A nanobody against a Ureibacillus pathogenicity island protein

The surface this nanobody covers is a set of strands and adjoining loops on a pathogenicity island protein from Ureibacillus sinduriensis. It mixes aliphatic and aromatic side chains with acidic and basic ones.

Target: MEALEHDEMARVNGLLIGITGLLYTCSVNRNSAVYIELINNEWVAWSETYESHKRNKYIKSKTIASGSTFEYVLSKLKRYLENIKKNAFALKR

Starting nanobody: EVQLVESGGGLVQAGESLRLSCAASGSRYGFNLMGWYRQPPGKQREGVAAISGRGTAFYAESVKGRFAISKANAKNTVYLQMNSLRPEDTAVYYCKVIGDMKEYWGQGTQVTVSS

Predicted starting complex, target first:
């Protein structure tokens, strides 16, 4: 039941389900993606950055947030994604 | 358009191994997740294993230590090595990939493990 609730919260917030209750992801742009995973009873969100147009050419990763609840980590991820949108818009003017 | 070609299923006895392959084509940018789901007879589809763009592997608890997921980046192909198979691993196995904010599913391949 809890795992299905996390799936629903992820879906409503634009994430796709990798593994029910354990892993969620979405593309951010052409060269990056974000993930939320459950590892050792802790939720962790991180991003992966790839060479442009090549998700199979990994460059770096960055931890966005971690915490004991899915809701907390999801909220931090949402803020991170909103900041990326603002910065991308500002750079393009 | 993304297309997935699955292979490697079949009938085996408990304790034996199988290797599943899923070749993906039609993506300009590749995939941030590639993985395998299975649907046992009379049950709902469940996640088995997934691998991220950087190559981090994730497993359902029921298969940890027995299954290994990997990928060949140059071929956009994901593999599932299934060892120490049990009758409860009997299912239709589906490849799934996630990219460009969409998920794509393979047609499924039957794996049957007899005792």
């Amino acid at each position: 039941m809890e795992a299905l609730e996390h799936d629903e919260m992820a879906r409503v917030n634009g994430l796709l389900i990798g593994i029910t209750g354990l892993l969620y992801t979405c593309s951010v742009n052409r060269n990056s993606a974000v993930y939320i995973e459950l590892i050792n009873n802790e939720w962790v969100a991180w991003s992966e950055t790839y060479e442009s147009h090549k998700r199979n050419k990994y460059i770096k990763s960055k931890t966005i947030a971690s915490g004991s609840t899915f809701e907390y980590v999801l909220s931090k991820l949402k803020r991170y994604l909103e900041n990326i949108k603002k910065n991308a818009f500002a750079l393009k003017r | 358009e993304v297309q997935l070609v699955e292979s490697g299923g079949g009938l085996v006895q408990a304790g034996e191994s199988l290797r599943l392959s899923c070749a993906a084509s039609g993506s300009r940018y590749g995939f941030n997740l590639m993985g395998w789901y299975r649907q046992p007879p009379g049950k709902q589809r469940e996640g088995v294993a997934a691998i991220s763009g950087r190559g981090t592997a994730f497993y359902a608890e029921s298969v940890k230590g027995r299954f290994a997921i990997s990928k060949a980046n140059a071929k956009n192909t994901v593999y599932l090595q299934m060892n120490s198979l049990r009758p409860e691993d009997t299912a239709v196995y589906y490849c799934k990939v996630i990219g460009d904010m969409k998920e794509y599913w393979g047609q499924g391949t039957q794996v049957t493990v007899s005792s």

Every structure and outcome here is computed, so nothing said about binding is a measurement. Residues are numbered sequentially along each chain, without an antibody numbering scheme. All changes are in the binder, and each mutant is made from and compared with the running best, initially the starting nanobody.

How does Ala50Ser, in CDR2, fare?

Prediction: It ranks worse. Ala50 rests against target Ile19. Serine keeps that contact and adds a hydrogen bond to the backbone of target Gly18, but binder Leu33 loses touch with Gly18. A hydroxyl may be a poor fit for this nonpolar spot, even with a partner.

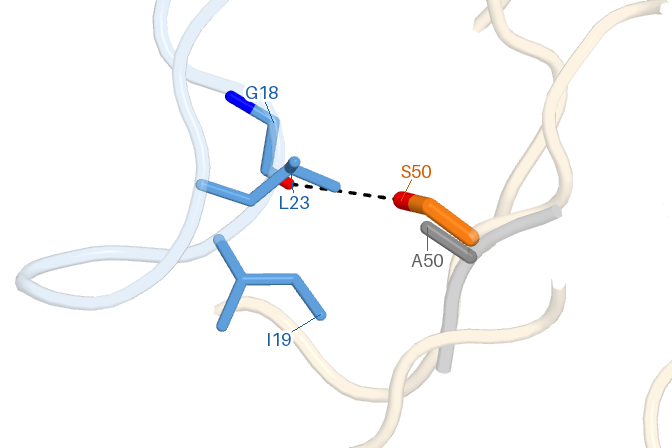
Ala50Ser beside target Gly18, Ile19 and Leu23, with the old side chain gray, the new one orange and target residues blue. In every panel, a dashed line is a polar contact in that particular model; the text follows the consensus of the predictions, so the two can differ.

What follows from Tyr29Met/Ile98Arg, in CDR1 and CDR3?

Prediction: The mutant ranks far worse. Tyr29 lies against target Arg30 and His53, and Ile98 against target Leu16 and Thr25, but the mutant has no reliable modelled placement. Putting a charge beside Leu16 is a plausible cause, though the pair cannot separate the two changes.

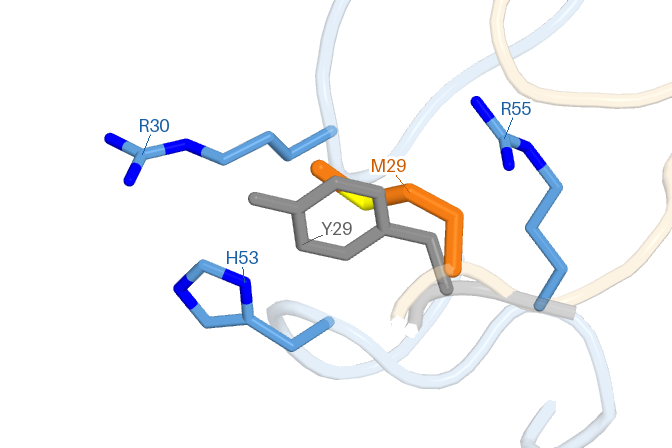
Tyr29Met, laid onto the earlier design's pose, with target Arg30, His53 and Arg55.

What does Gly99Ala do in CDR3?

Prediction: It is expected to weaken binding. Gly99 only grazes target Ser27, and alanine makes no lasting contact. Binder Met101 reaches Ser27, while binder Tyr29 loses its contacts with target His53 and Arg55. The loop may need glycine's backbone freedom.

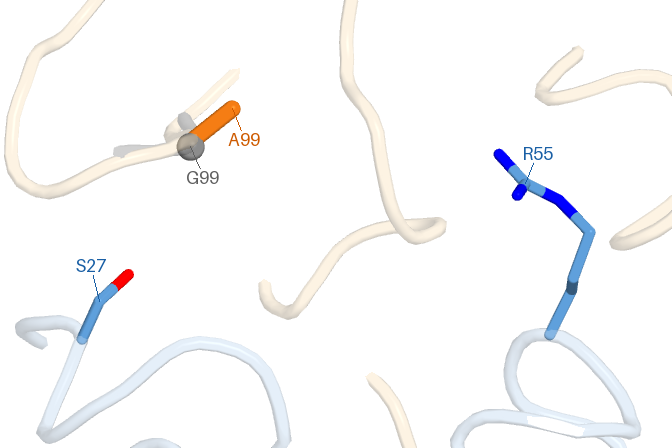
Gly99Ala with target Ser27 and Arg55.

How does Phe58Ile, in CDR2, compare?

Prediction: It ranks better and becomes the running best. Phenylalanine lies against target Leu23, Glu37 and Trp46. Isoleucine gives up Trp46, keeps the others and reaches target Ile19. A compact, branched side chain seems to suit this aliphatic patch better than a flat ring.

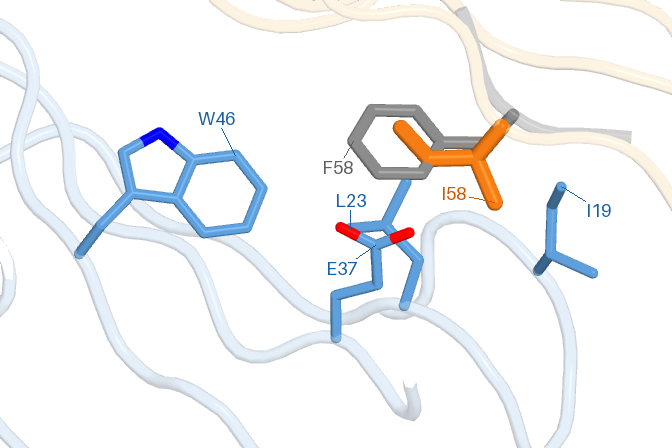
Phe58Ile with target Ile19, Leu23, Glu37 and Trp46.

What is the effect of Gly53His, in CDR2?

Prediction: Binding is predicted to weaken. The new histidine keeps glycine's backbone hydrogen bonds to target Tyr35 and Glu48 and adds contact with target Tyr50. However, binder Arg54 loses its salt bridge to Glu48, and CDR1 loses contacts with target His53 and Arg55. The ring may displace its neighbours.

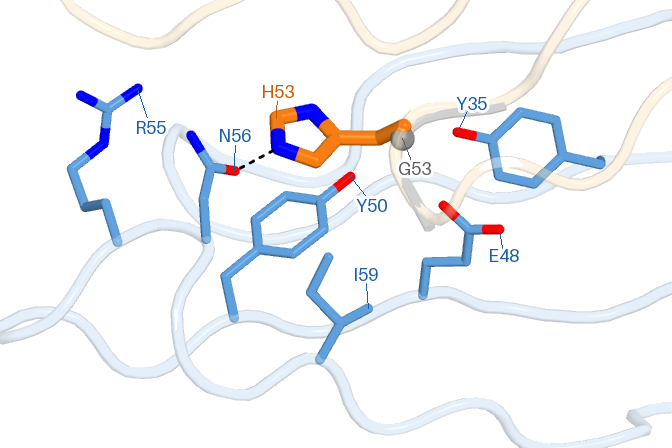
Gly53His with target Tyr35, Glu48, Tyr50, Arg55, Asn56 and Ile59.

Where does Arg28Tyr/Arg54Lys, in CDR1 and CDR2, rank?

Prediction: It ranks about level with the running best. Either residue at position 28 merely brushes the target. Lys54 keeps arginine's hydrogen bonds to target Glu48 and Ser61 but loses the Glu48 salt bridge and the contact with target Tyr58, hinting that the bridge is dispensable.

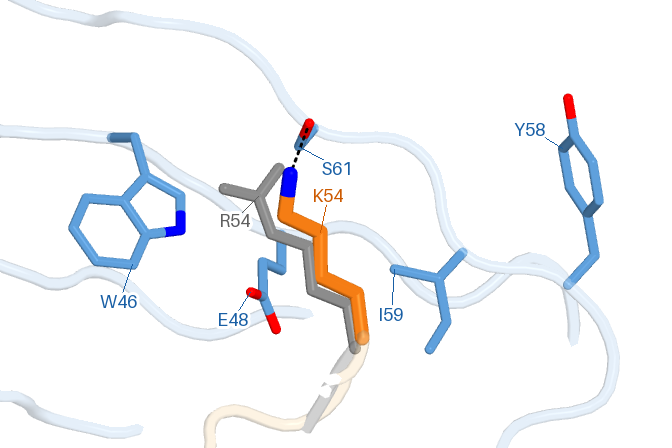
Arg54Lys with target Trp46, Glu48, Tyr58, Ile59 and Ser61.

What happens with Tyr29Ser, in CDR1?

Prediction: The ranking hardly moves. Tyrosine packs against target Arg30 and His53 and forms a backbone hydrogen bond with target Arg55, whereas serine only skims target His53 and Lys54. The ring apparently contributes less than its contacts suggest.

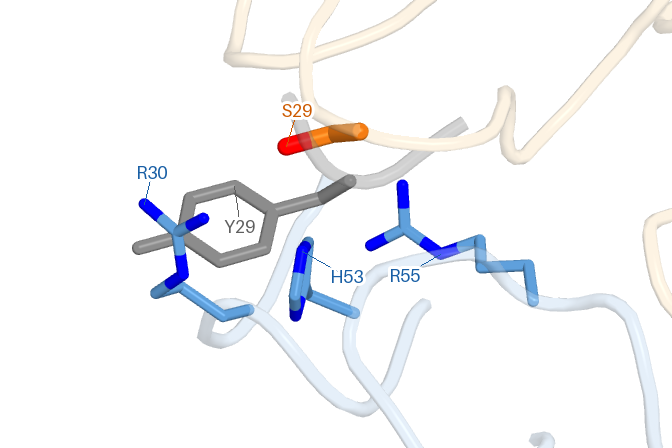
Tyr29Ser with target Arg30, His53 and Arg55.

How does Phe31Asn/Gly53Arg, in CDR1 and CDR2, fare?

Prediction: It ranks worse. Phe31 has only a glancing contact with target Arg55, and asparagine has no steady one. Arg53 keeps glycine's backbone bonds, meets target Ser32, Ala33 and Tyr50, and hydrogen-bonds to the backbone of target Asn31. Yet CDR1 again loses contacts with target His53 and Arg55. This echoes Gly53His, although either change could be responsible.

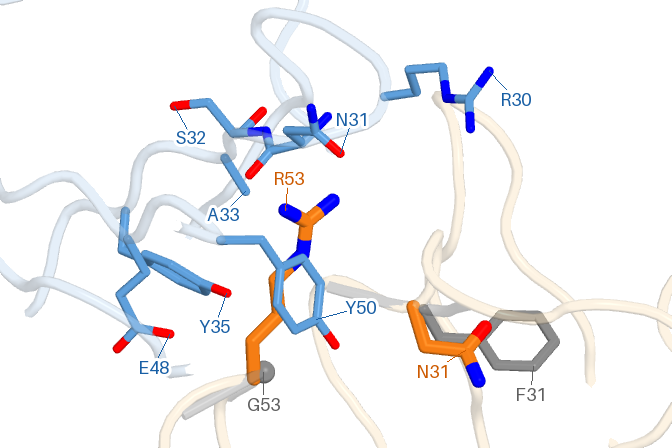
Phe31Asn/Gly53Arg with target Arg30, Asn31, Ser32, Ala33, Tyr35, Glu48 and Tyr50.

What does Arg28Tyr do by itself in CDR1?

Prediction: It leaves the ranking essentially unchanged. Both side chains just graze target His53, so trading a charge for a ring probably matters little at this edge of the interface.

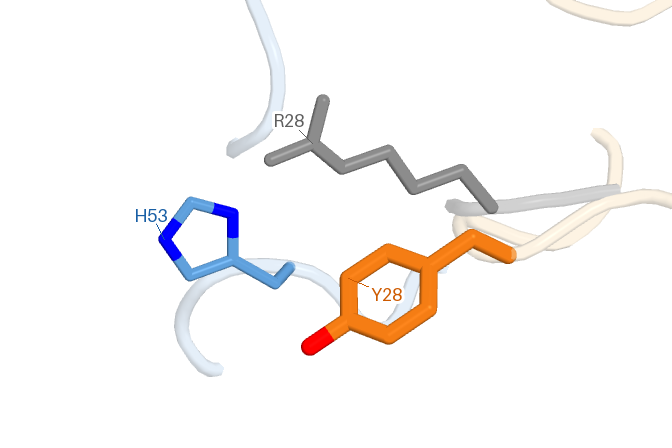
Arg28Tyr with target His53.

How does Ser52Arg, in CDR2, compare?

Prediction: It is expected to weaken binding. Serine touches target Tyr35 and hydrogen-bonds to target Glu48. Arginine instead lies against target Tyr35 and Trp46 and forms a salt bridge with target Glu37, while binder Gly53 and Arg54 lose hydrogen bonds to target Glu48 and Ser61, respectively. The bridge may not repay the cost of fitting a long, charged side chain here.

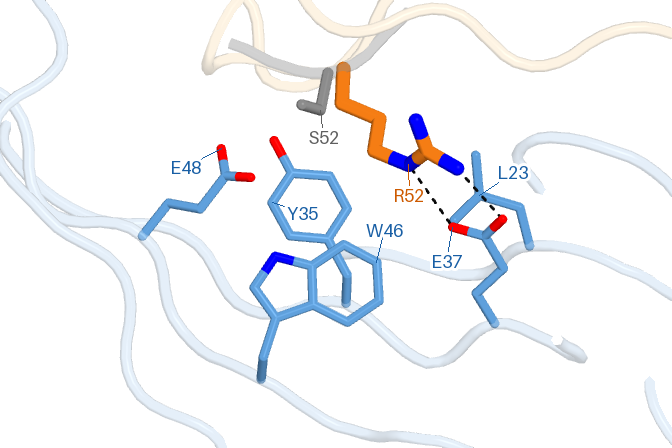
Ser52Arg with target Leu23, Tyr35, Glu37, Trp46 and Glu48.

What follows from Gly30Ala, in CDR1?

Prediction: This mutant ranks worse. Glycine's backbone hydrogen-bonds to target Arg55, but alanine has no lasting contact, and binder Asn73 stops packing against target Asn56. Even a methyl group may restrict the shape this loop can take.

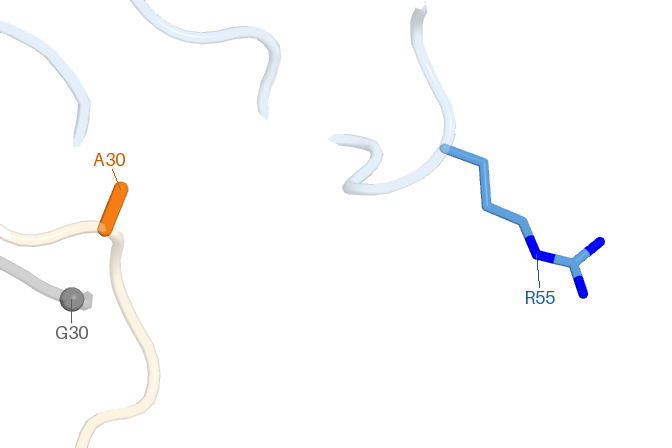
Gly30Ala with target Arg55.

What is the effect of Leu33Thr, in CDR1?

Prediction: Weaker binding is predicted. Leucine sits against target Gly18, Leu23 and Thr25, which the shorter, more polar threonine scarcely reaches. Binder Arg28 and Asn32 gain hydrogen bonds, but these apparently cannot replace the lost nonpolar packing.

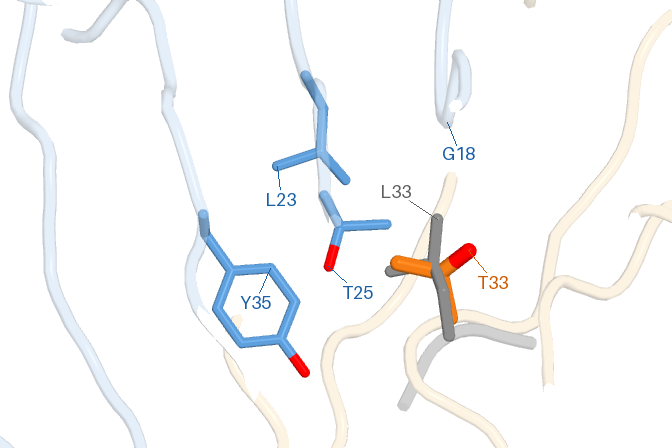
Leu33Thr with target Gly18, Leu23, Thr25 and Tyr35.

Where does Tyr29Arg, in CDR1, rank?

Prediction: It ranks about the same as the running best. Arginine preserves tyrosine's packing and backbone bond, though its charge sits near target Arg30 and Arg55. With serine also tolerated here, suspicion for the Tyr29Met/Ile98Arg result falls more on Ile98Arg, which remains untested alone.

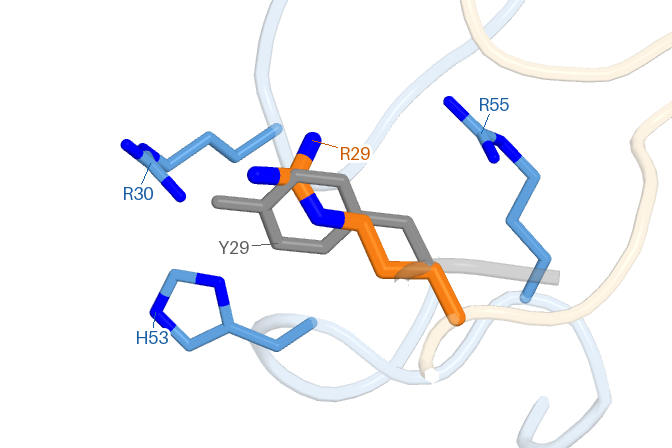
Tyr29Arg with target Arg30, His53 and Arg55.

What happens with Ala50Ile, in CDR2?

Prediction: It ranks far worse. Alanine fits against target Ile19, whereas the isoleucine mutant yields no dependable pose, so its contacts cannot be read. Together with Ala50Ser, this suggests a tight space that favors a small, nonpolar side chain.

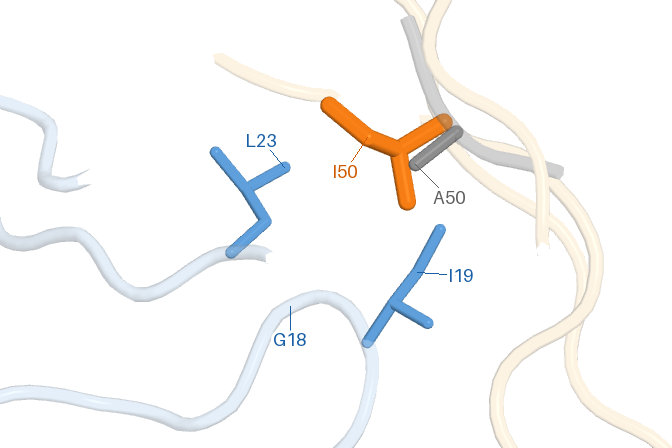
Ala50Ile with target Gly18, Ile19 and Leu23.

How does Phe31Tyr/Ser52Val, in CDR1 and CDR2, fare?

Prediction: There is little difference in rank. Tyr31 loses phenylalanine's faint contact with target Arg55. Val52 keeps target Tyr35 and trades serine's hydrogen bond to target Glu48 for packing on target Trp46. Nearby, the binder gains some packing and loses polar contacts, so the effects may cancel.

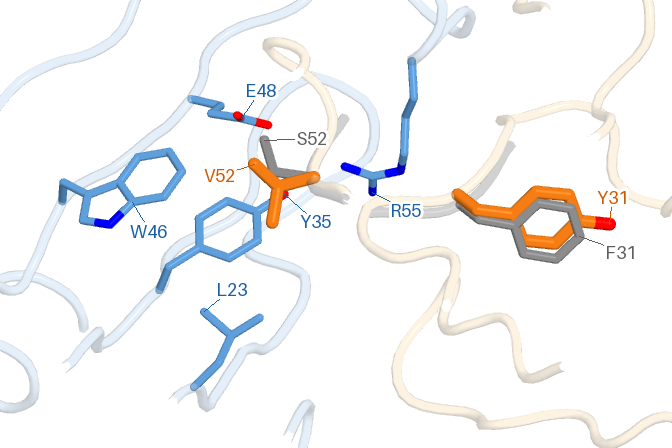
Phe31Tyr/Ser52Val with target Leu23, Tyr35, Trp46, Glu48 and Arg55.

What does Gly53Pro/Arg54Ser do in CDR2?

Prediction: It is predicted to strengthen binding, and both changes enter the running best. Proline gives up glycine's backbone bonds to target Tyr35 and Glu48 and packs against target Tyr50 and Arg55. Ser54 replaces the Glu48 salt bridge with a hydrogen bond, keeping contact with target Tyr58 but losing target Ser61. Proline may stiffen the loop without the reach of histidine or arginine, but neither change can be credited alone. Binder Gly30 also loses its bond to Arg55, so that loss alone is unlikely to explain Gly30Ala.

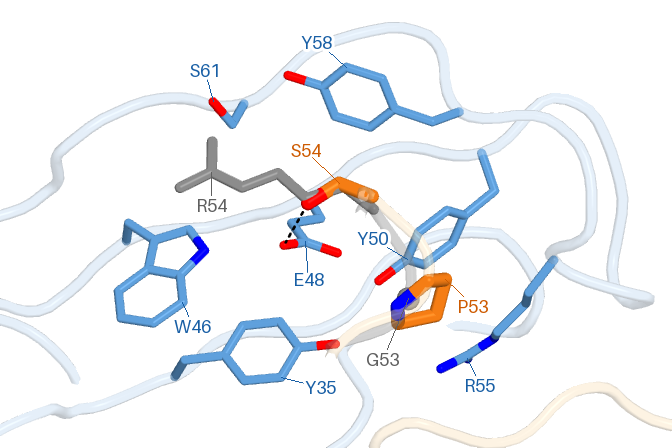
Gly53Pro/Arg54Ser with target Tyr35, Trp46, Glu48, Tyr50, Arg55, Tyr58 and Ser61.

How does Ser52Leu, in CDR2, compare?

Prediction: It ranks better and is carried forward. Leucine drops serine's hydrogen bond to target Glu48 and packs against both target Tyr35 and Trp46. Arginine and valine reach the same rings, but leucine may fill the space better than valine while avoiding arginine's charge. Its new neighbours, binder Pro53 and Ser54, may also matter.

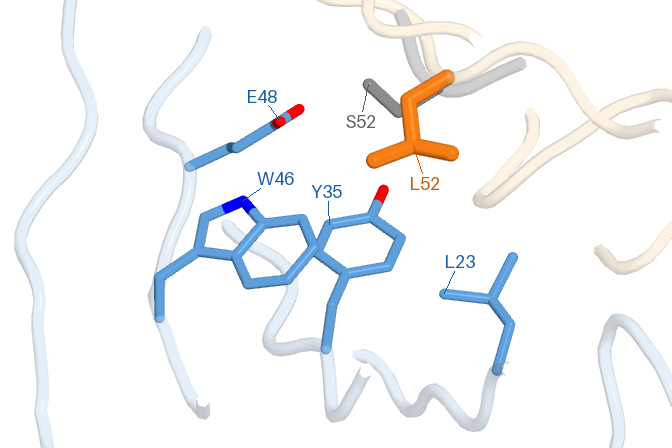
Ser52Leu with target Leu23, Tyr35, Trp46 and Glu48.

What follows from Ile58Phe, in CDR2?

Prediction: Restoring the starting residue ranks worse. Isoleucine now lies against target Ile19, Leu22, Leu23 and Glu37. Phenylalanine regains target Trp46 but loses Ile19 and Leu22, so the preference for aliphatic packing appears to hold in the altered loop.

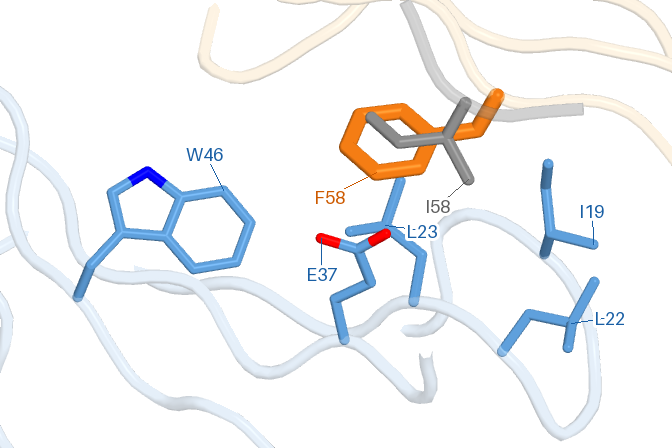
Ile58Phe with target Ile19, Leu22, Leu23, Glu37 and Trp46.

What is the effect of Thr56Ser, in CDR2?

Prediction: The rank stays about the same, and the running best keeps threonine. Both residues only brush target Glu48, so the methyl group seems to add little.

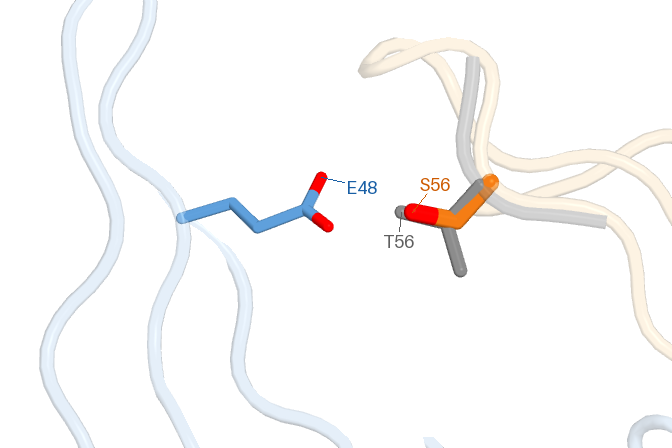
Thr56Ser with target Glu48.

The overall best design carries Ser52Leu/Gly53Pro/Arg54Ser/Phe58Ile, all in CDR2. It ranks far better than the starting nanobody, and its interface is predicted with confidence.

Final nanobody: EVQLVESGGGLVQAGESLRLSCAASGSRYGFNLMGWYRQPPGKQREGVAAILPSGTAIYAESVKGRFAISKANAKNTVYLQMNSLRPEDTAVYYCKVIGDMKEYWGQGTQVTVSS

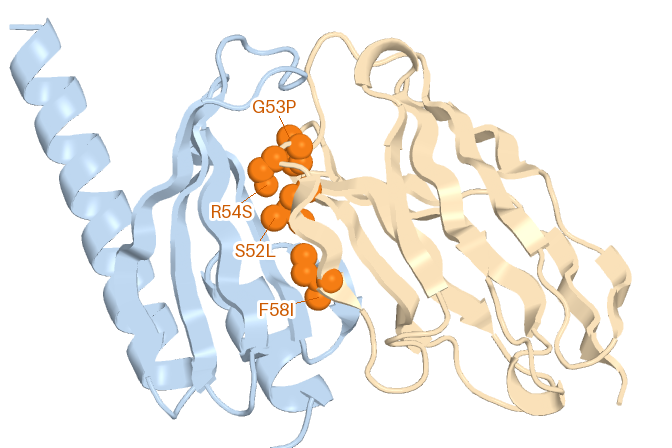
The final complex, with the target pale blue, the binder pale orange and the side chains that differ from the start as orange spheres.

The predictions favor well-fitted nonpolar side chains across the target's strands. The binder does best with a small Ala50 against target Ile19, Leu33 over target Gly18 and Leu23, Leu52 against target Tyr35 and Trp46, and a branched Ile58 on target Ile19, Leu22 and Leu23. Binder Pro53 and Ser54 are favored as a pair, meeting target Tyr50 and Glu48. Ile98, against target Leu16 and Thr25, is probably best left nonpolar. Binder Asn32, Tyr37 and Lys96 supply hydrogen bonds to the strands, though no mutant tests them.

The predictions argue against bulk or a hydroxyl at binder position 50, threonine at 33, arginine at 52, histidine and perhaps arginine at 53, phenylalanine at 58, and alanine in place of Gly30 or Gly99. Positions 28, 29 and 56 tolerate the single changes tried. On this target, an added hydrogen bond or salt bridge appears to count for less than a side chain that fits its space.